Redesigning an antibody Fv against a halobacterial output domain, one step at a time

The target is a Halobacterial output domain-containing protein from Haloferacales, and the chain used here may be one domain of it. The binder is an antibody Fv, a heavy variable domain paired with a light one. Binder residues carry the prefix H: or L:, and residues without a prefix belong to the target. Numbering runs sequentially along each chain, so it does not follow antibody schemes.

Target sequence: MTNSKVRDGRVAAQIQRTHVGGYQTSCGTEKPSTAVVLAVAKIIGTDPLALPQLAGTIDPDALDSIITNGDGDAQVTFGYASCDITVTNDKEIRIITNSE

Starting binder: VH: DVQLQESGPSLVKPSQTLSLTCSVTGDSITSDYWSWIRKFPGNRLEYMGYVDDDGDTDYNPSLKSRISITRDTSKNQYYLDLNSVTTEDTATYYCANNDFDYWGQGTLVTVSA VL: DIVLTQSPATLSVTPGNSVSLSCRASQSVLKYLHWYQQKSHESPRLLIKFVSRSLSGIPSRFSGSGSGTDFTLSINSVETEDFGMYFCQQNFNLLLTFGGGTKLEIK

The structures and binding effects described here are all computed, not measured, and any of them could be wrong.

The site mixes strands and loops. At its centre lies the stretch from Arg17 to Gly22, which includes His19 and Val20. Beside it are Thr86, Thr88, Arg94 and Ile96, with Asp84 and the tail from Thr97 to Glu100 nearby, and Lys5 lies under the heavy chain. The site therefore offers positive charge at Lys5, Arg17 and Arg94, negative charge at Asp84 and Glu100, and greasy surface at Val20 and Ile96.

The starting binder meets these features in kind. H:Asp32 and H:Asp99 form salt bridges with Arg17, and H:Asp52 forms one with Lys5. L:Lys31 and L:Arg53 pair with Asp84, while L:Phe50 covers Val20 and Ile96. Each step below mutates the current best design, called the template. A mutant replaces the template only if it is predicted to bind better.

Step 1 makes the mutation L:phenylalanine 92 to tryptophan, in CDR-L3. In the template, L:Phe92 stacks against Arg94 and also makes a hydrogen bond to it through its own backbone. The affinity of the tryptophan variant, set against the template, is predicted to come out ahead, and it becomes the new template. L:Trp92 keeps the backbone bond and now covers Thr86 and Thr88 as well as Arg94. Elsewhere, H:Asp54 gains a salt bridge with Lys5, and the backbone of L:Asn91 gains a hydrogen bond to Arg94. The larger aromatic surface probably helps.

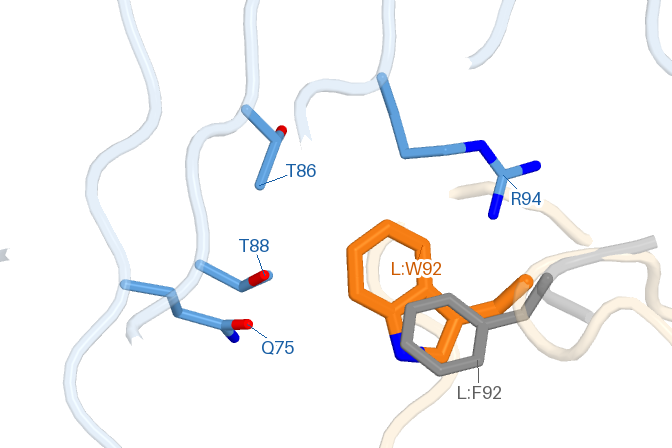
L:phenylalanine 92 to tryptophan, shown with target residues Gln75, Thr86, Thr88 and Arg94. In every panel, a dashed line is a polar contact in that particular model; the description keeps to bonds found in a majority of the models.

Step 2 makes the mutation H:asparagine 98 to phenylalanine, in CDR-H3. The side chain of H:Asn98 hydrogen-bonds to the backbone of Thr18 and to His19, and its backbone bonds to His19 and Val20. In the phenylalanine variant, recognition of the target is predicted to be far better, and this variant becomes the template. H:Phe98 gives up the side-chain hydrogen bonds but packs against Arg17, Thr18 and His19, keeping its backbone bond to His19. Neighbouring H:Asp99 gains contacts with Val20. A plausible reason is that broad aromatic packing outweighs the polar bonds lost.

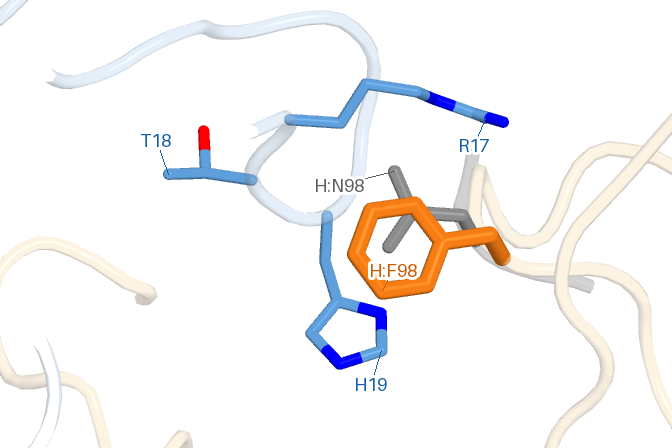
H:asparagine 98 to phenylalanine, shown with target residues Arg17, Thr18 and His19.

Step 3 makes the mutation H:tyrosine 59 to glutamine, in CDR-H2. H:Tyr59 has no steady contact with the target. For this mutation against the template, the prediction reads about equivalent, so the template stays. H:Gln59 makes no steady contact either. The packing of H:Tyr50 on His19 drops out of the model, yet the predicted binding hardly moves, which suggests that this one contact is a weak guide to outcome.

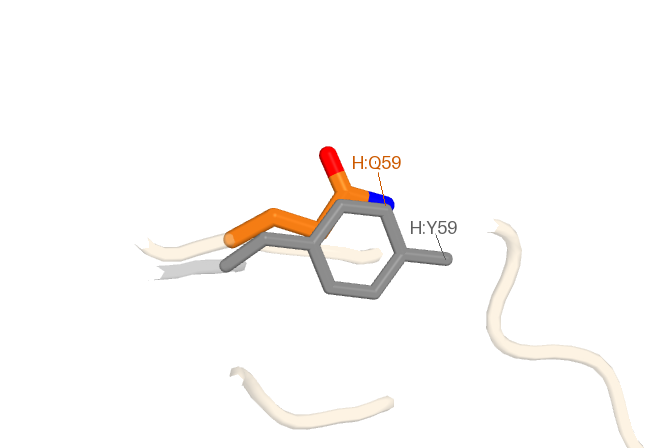
H:tyrosine 59 to glutamine, with no target residue close enough to be drawn.

Step 4 makes the mutation H:tyrosine 33 to tryptophan, in CDR-H1. H:Tyr33 lies against Arg17. The affinity of the tryptophan variant, set against the template, is predicted to come out behind, and the template is kept. H:Trp33 still lies against Arg17, so the extra ring brings no new partner. H:Tyr50 again loses its packing on His19, but the same loss came at no clear cost in step 3. The contacts do not explain the result; the added bulk may simply fit less well.

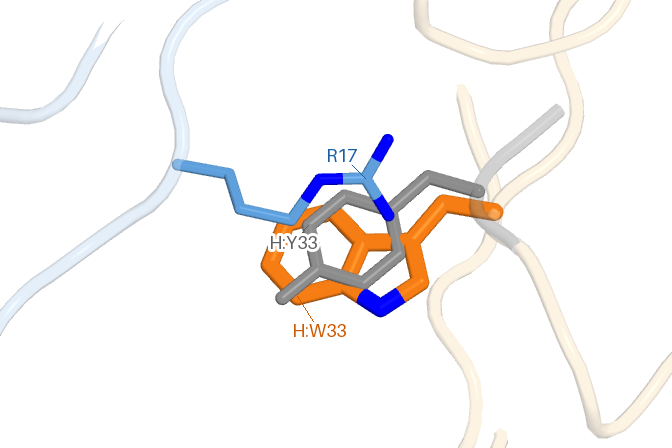
H:tyrosine 33 to tryptophan, shown with target residue Arg17.

Step 5 makes the mutation L:glutamine 89 to methionine, in CDR-L3. L:Gln89 sits at the edge of the interface, with only a glancing touch on Val20. In the methionine variant, recognition of the target is predicted to be poorer, and the template stands. L:Met89 touches Val20 just as lightly, and H:Tyr50 once more loses His19. Little in the contacts accounts for the drop. Exchanging a polar side chain for a greasy one may disturb the surroundings of this residue within the binder.

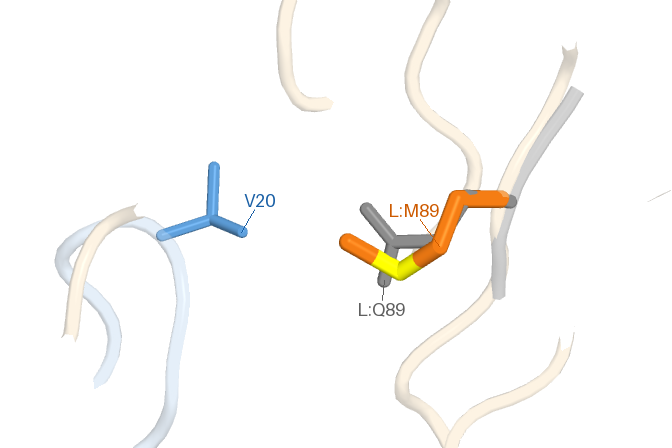
L:glutamine 89 to methionine, shown with target residue Val20.

Step 6 makes the mutation L:lysine 49 to proline, at a framework position beside CDR-L2. L:Lys49 rests along Val20. For this mutation against the template, the prediction reads far worse, and the template is unchanged. The model finds no dependable placement for L:Pro49. Proline is short, uncharged and rigid, so it probably cannot replace the long lysine side chain and may also strain the local backbone.

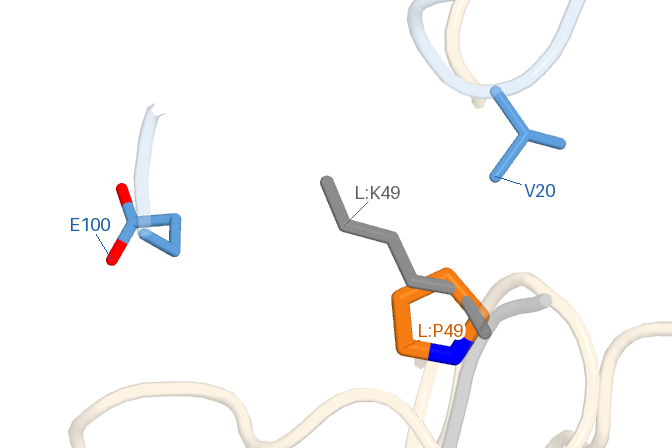
L:lysine 49 to proline, shown with target residues Val20 and Glu100.

Step 7 combines two mutations: H:aspartate 99 to tryptophan, in CDR-H3, and L:tryptophan 92 to phenylalanine, which restores the starting residue in CDR-L3. H:Asp99 holds a salt bridge with Arg17, hydrogen-bonds to the backbone of Val20 and Gly21, and packs against Val20. L:Trp92 covers Thr86, Thr88 and Arg94. The affinity of the double variant, set against the template, is predicted to come out far behind, and the template is retained. Neither new side chain is placed with confidence. Losing the negative charge opposite Arg17 is a likely part of the cost, but the pair was tested together and the shares cannot be separated.

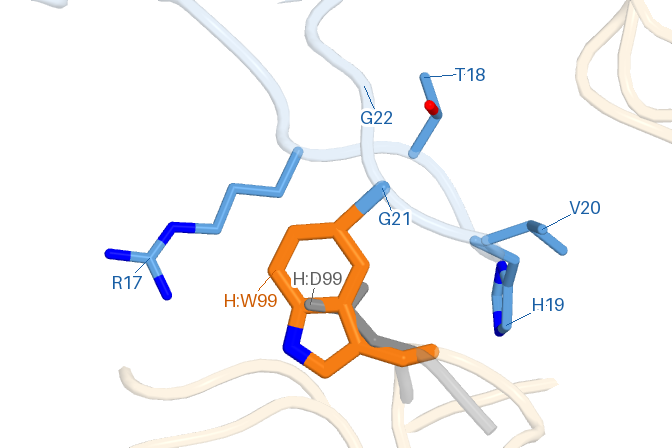
H:aspartate 99 to tryptophan, shown with target residues Arg17, Thr18, His19, Val20, Gly21 and Gly22.

Step 8 makes the mutation L:phenylalanine 50 to tryptophan, in CDR-L2. L:Phe50 packs against Val20, Gly21 and Ile96. In the tryptophan variant, recognition of the target is predicted to be poorer, and the template remains. L:Trp50 gains a side-chain hydrogen bond to the backbone of Val20 and packs against Val20, Gly22 and Ile96. Meanwhile L:Asn91 loses its backbone bond to Arg94, and H:Tyr50 loses His19. The larger ring perhaps crowds a place that phenylalanine already fills well.

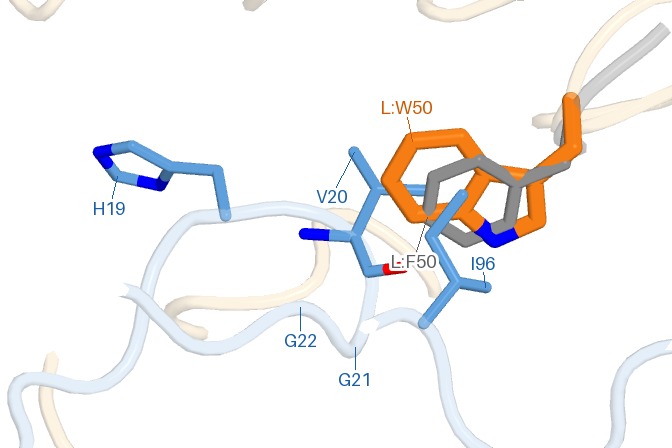
L:phenylalanine 50 to tryptophan, shown with target residues His19, Val20, Gly21, Gly22 and Ile96.

Step 9 makes the mutation L:tryptophan 92 to aspartate, in CDR-L3. L:Trp92 packs on Thr86, Thr88 and Arg94 and bonds to Arg94 through its backbone. For this mutation against the template, the prediction reads worse, and the template holds. L:Asp92 forms a salt bridge with Arg94, a sensible pairing of charges, but the packing on the threonines is gone. The new charge pair apparently does not repay the lost aromatic surface.

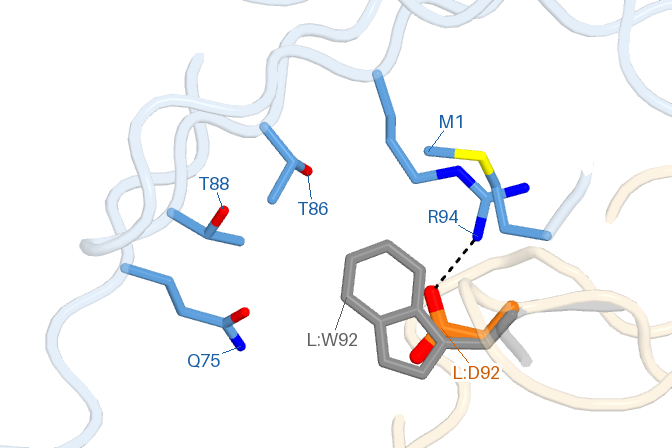
L:tryptophan 92 to aspartate, shown with target residues Met1, Gln75, Thr86, Thr88 and Arg94.

Step 10 combines H:tyrosine 50 to lysine, in CDR-H2, with L:arginine 53 to tyrosine, in CDR-L2. H:Tyr50 packs on His19, while the side chain of L:Arg53 hydrogen-bonds to the backbone of Thr97 and to Asn98. The affinity of the double variant, set against the template, is predicted to come out far behind, and the template is kept. H:Lys50 makes only slight contact with His19. L:Tyr53 packs on Asn98 and Glu100 but loses arginine's hydrogen bonds and its positive charge. Either change could contribute, and this step does not isolate them.

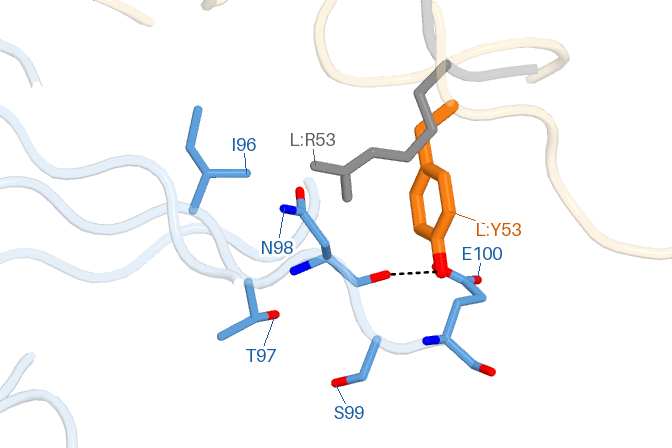
L:arginine 53 to tyrosine, shown with target residues Ile96, Thr97, Asn98, Ser99 and Glu100.

Step 11 makes the mutation L:leucine 96 to tryptophan, in CDR-L3. L:Leu96 packs on His19. In the tryptophan variant, recognition of the target is predicted to be much poorer, and the template stays. The position of L:Trp96 is left uncertain by the model. A likely reason is size: tryptophan is far bulkier than leucine and may not fit the space beside His19.

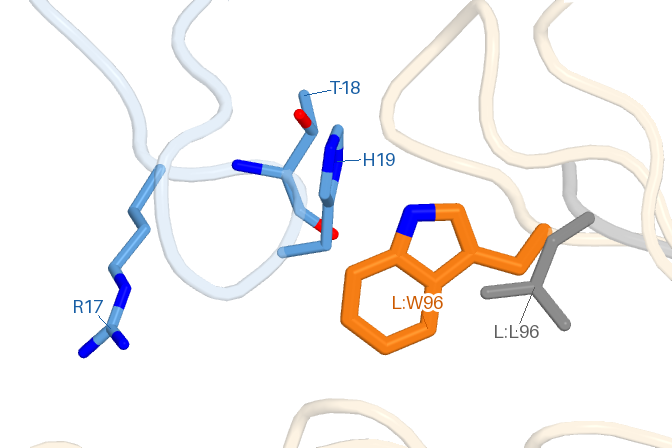
L:leucine 96 to tryptophan, shown with target residues Arg17, Thr18 and His19.

Step 12 combines H:aspartate 101 to asparagine, in CDR-H3, with L:histidine 34 to phenylalanine, in CDR-L1. H:Asp101 has no steady target contact, and L:His34 packs on Val20. For this pair against the template, the prediction reads better, and the double variant becomes the template. H:Asn101 still touches nothing steadily, and L:Phe34 still packs on Val20. H:Phe100 and L:Leu46 now pack there too, and H:Phe98 regains a backbone-to-backbone bond with Val20, while H:Asp99 loses its contacts with Val20 and Gly21. A greasier side chain beside valine is a reasonable explanation, but the two mutations were not tested apart.

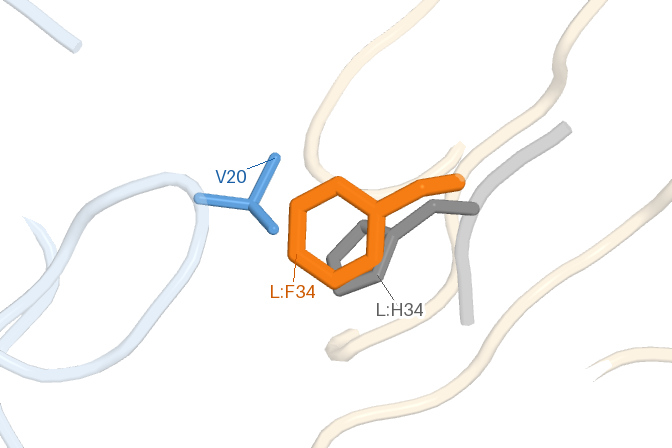
L:histidine 34 to phenylalanine, shown with target residue Val20.

Step 13 makes the mutation L:leucine 95 to proline, in CDR-L3. L:Leu95 has no steady contact with the target. The affinity of the proline variant, set against the template, is predicted to come out far behind, and the template is unchanged. L:Pro95 makes no steady contact either, and the shifts elsewhere are mixed: H:Asp99 regains packing on Val20, and L:Arg53 trades packing on Glu100 for a hydrogen bond to Asn98. The contacts do not account for so large a loss. Rigid proline may alter the shape of a loop whose neighbours do touch the target.

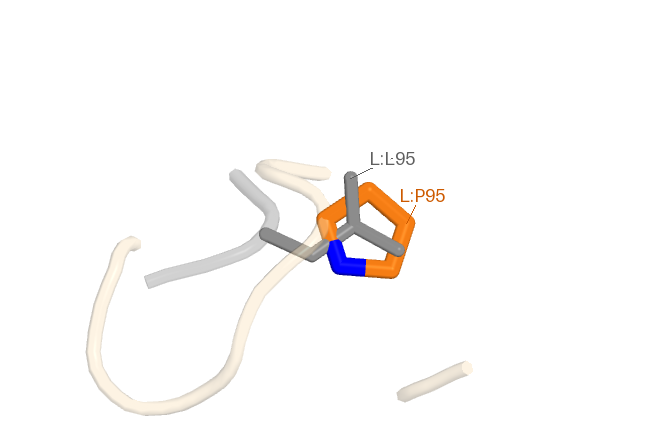
L:leucine 95 to proline, with no target residue close enough to be drawn.

Step 14 makes the mutation L:tryptophan 92 to threonine, in CDR-L3. L:Trp92 still covers Thr86, Thr88 and Arg94 and keeps its backbone bond to Arg94. In the threonine variant, recognition of the target is predicted to be much poorer, and the template stands. L:Thr92 has no reliable modelled position. Threonine is small and not aromatic, so it probably cannot cover the surface that tryptophan covers.

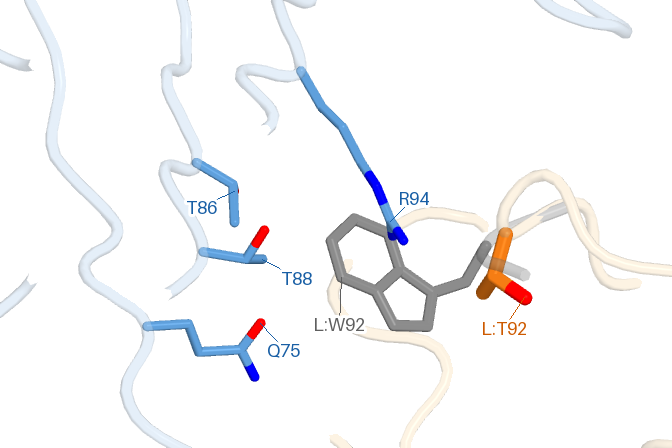
L:tryptophan 92 to threonine, shown with target residues Gln75, Thr86, Thr88 and Arg94.

Step 15 combines H:tyrosine 33 to aspartate, in CDR-H1, with H:threonine 57 to alanine, in CDR-H2. In this template H:Tyr33 packs on Ser4, and H:Thr57 has no steady contact. For this pair against the template, the prediction reads about equivalent, and the template is retained. Neither new residue holds a steady contact. H:Asp99 and L:Lys49 gain hydrogen bonds to the backbone of Val20, while H:Phe98 loses its backbone bond there. These changes may offset one another, though a joint test cannot show what each mutation does alone.

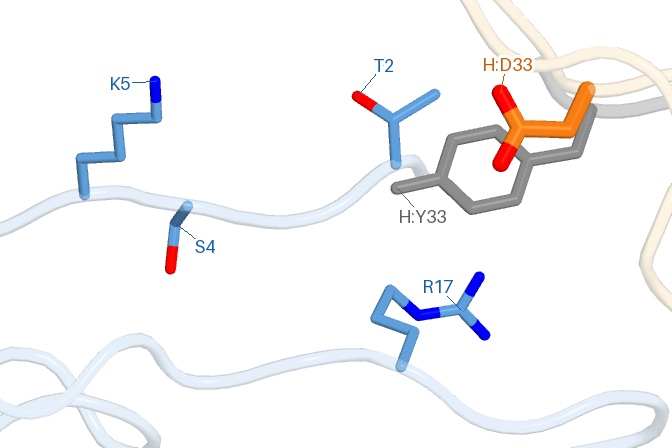
H:tyrosine 33 to aspartate, shown with target residues Thr2, Ser4, Lys5 and Arg17.

Step 16 makes the mutation L:asparagine 93 to serine, in CDR-L3. L:Asn93 has no steady contact with the target, although L:Trp92 beside it does. The affinity of the serine variant, set against the template, is predicted to come out about even, and the template stays. L:Ser93 makes no steady contact either, which fits an exchange of one small polar residue for another away from the target.

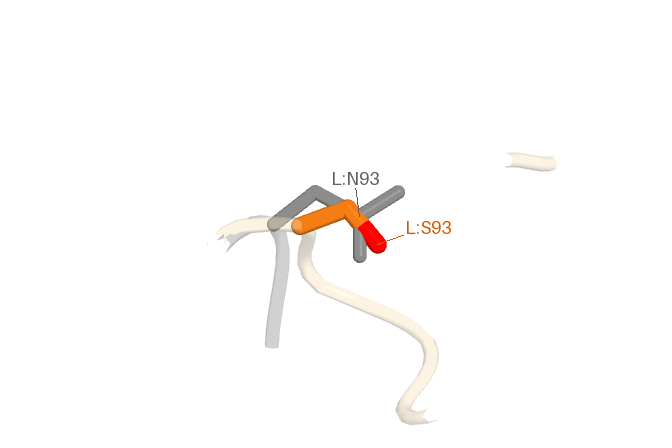
L:asparagine 93 to serine, with no target residue close enough to be drawn.

The best design overall is therefore the template set at step 12. It carries L:Trp92, H:Phe98, H:Asn101 and L:Phe34, and it is predicted to bind far better than the starting binder.

Final binder: VH: DVQLQESGPSLVKPSQTLSLTCSVTGDSITSDYWSWIRKFPGNRLEYMGYVDDDGDTDYNPSLKSRISITRDTSKNQYYLDLNSVTTEDTATYYCANFDFNYWGQGTLVTVSA VL: DIVLTQSPATLSVTPGNSVSLSCRASQSVLKYLFWYQQKSHESPRLLIKFVSRSLSGIPSRFSGSGSGTDFTLSINSVETEDFGMYFCQQNWNLLLTFGGGTKLEIK

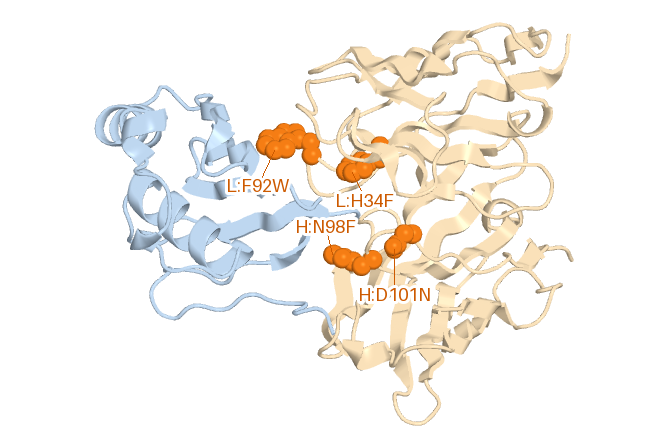
The whole final complex, with the target in pale blue, the binder in pale orange and the side chains that differ from the start as orange spheres.

What this target wants, as far as the predictions show, is aromatic surface at a few places and matching charge around them. At L:92 they favor tryptophan, which covers Thr86, Thr88 and Arg94; phenylalanine ranks below it, and aspartate and threonine also lose ground. At H:98 they favor phenylalanine over asparagine, against Arg17, Thr18 and His19. Bigger is not always better, however. Tryptophan is disfavored at L:50, where phenylalanine meets Val20 and Ile96, at L:96, where leucine meets His19, and at H:33.

Charge should oppose charge. Aspartates at H:32 and H:99 face Arg17, those at H:52 and H:54 face Lys5, and L:Lys31 and L:Arg53 face Asp84. Most of these were never mutated. The replacements at H:99 and L:53 came with other changes, so the case for keeping those residues is suggestive only. The same caution applies to phenylalanine at L:34, which arrived together with H:Asn101.

The predictions also advise against proline at L:49 and L:95, and against methionine at L:89, even though L:95 and L:89 contact the target little or not at all. H:59 and L:93 appear tolerant of the polar replacements tried, which makes them less promising places to seek a gain.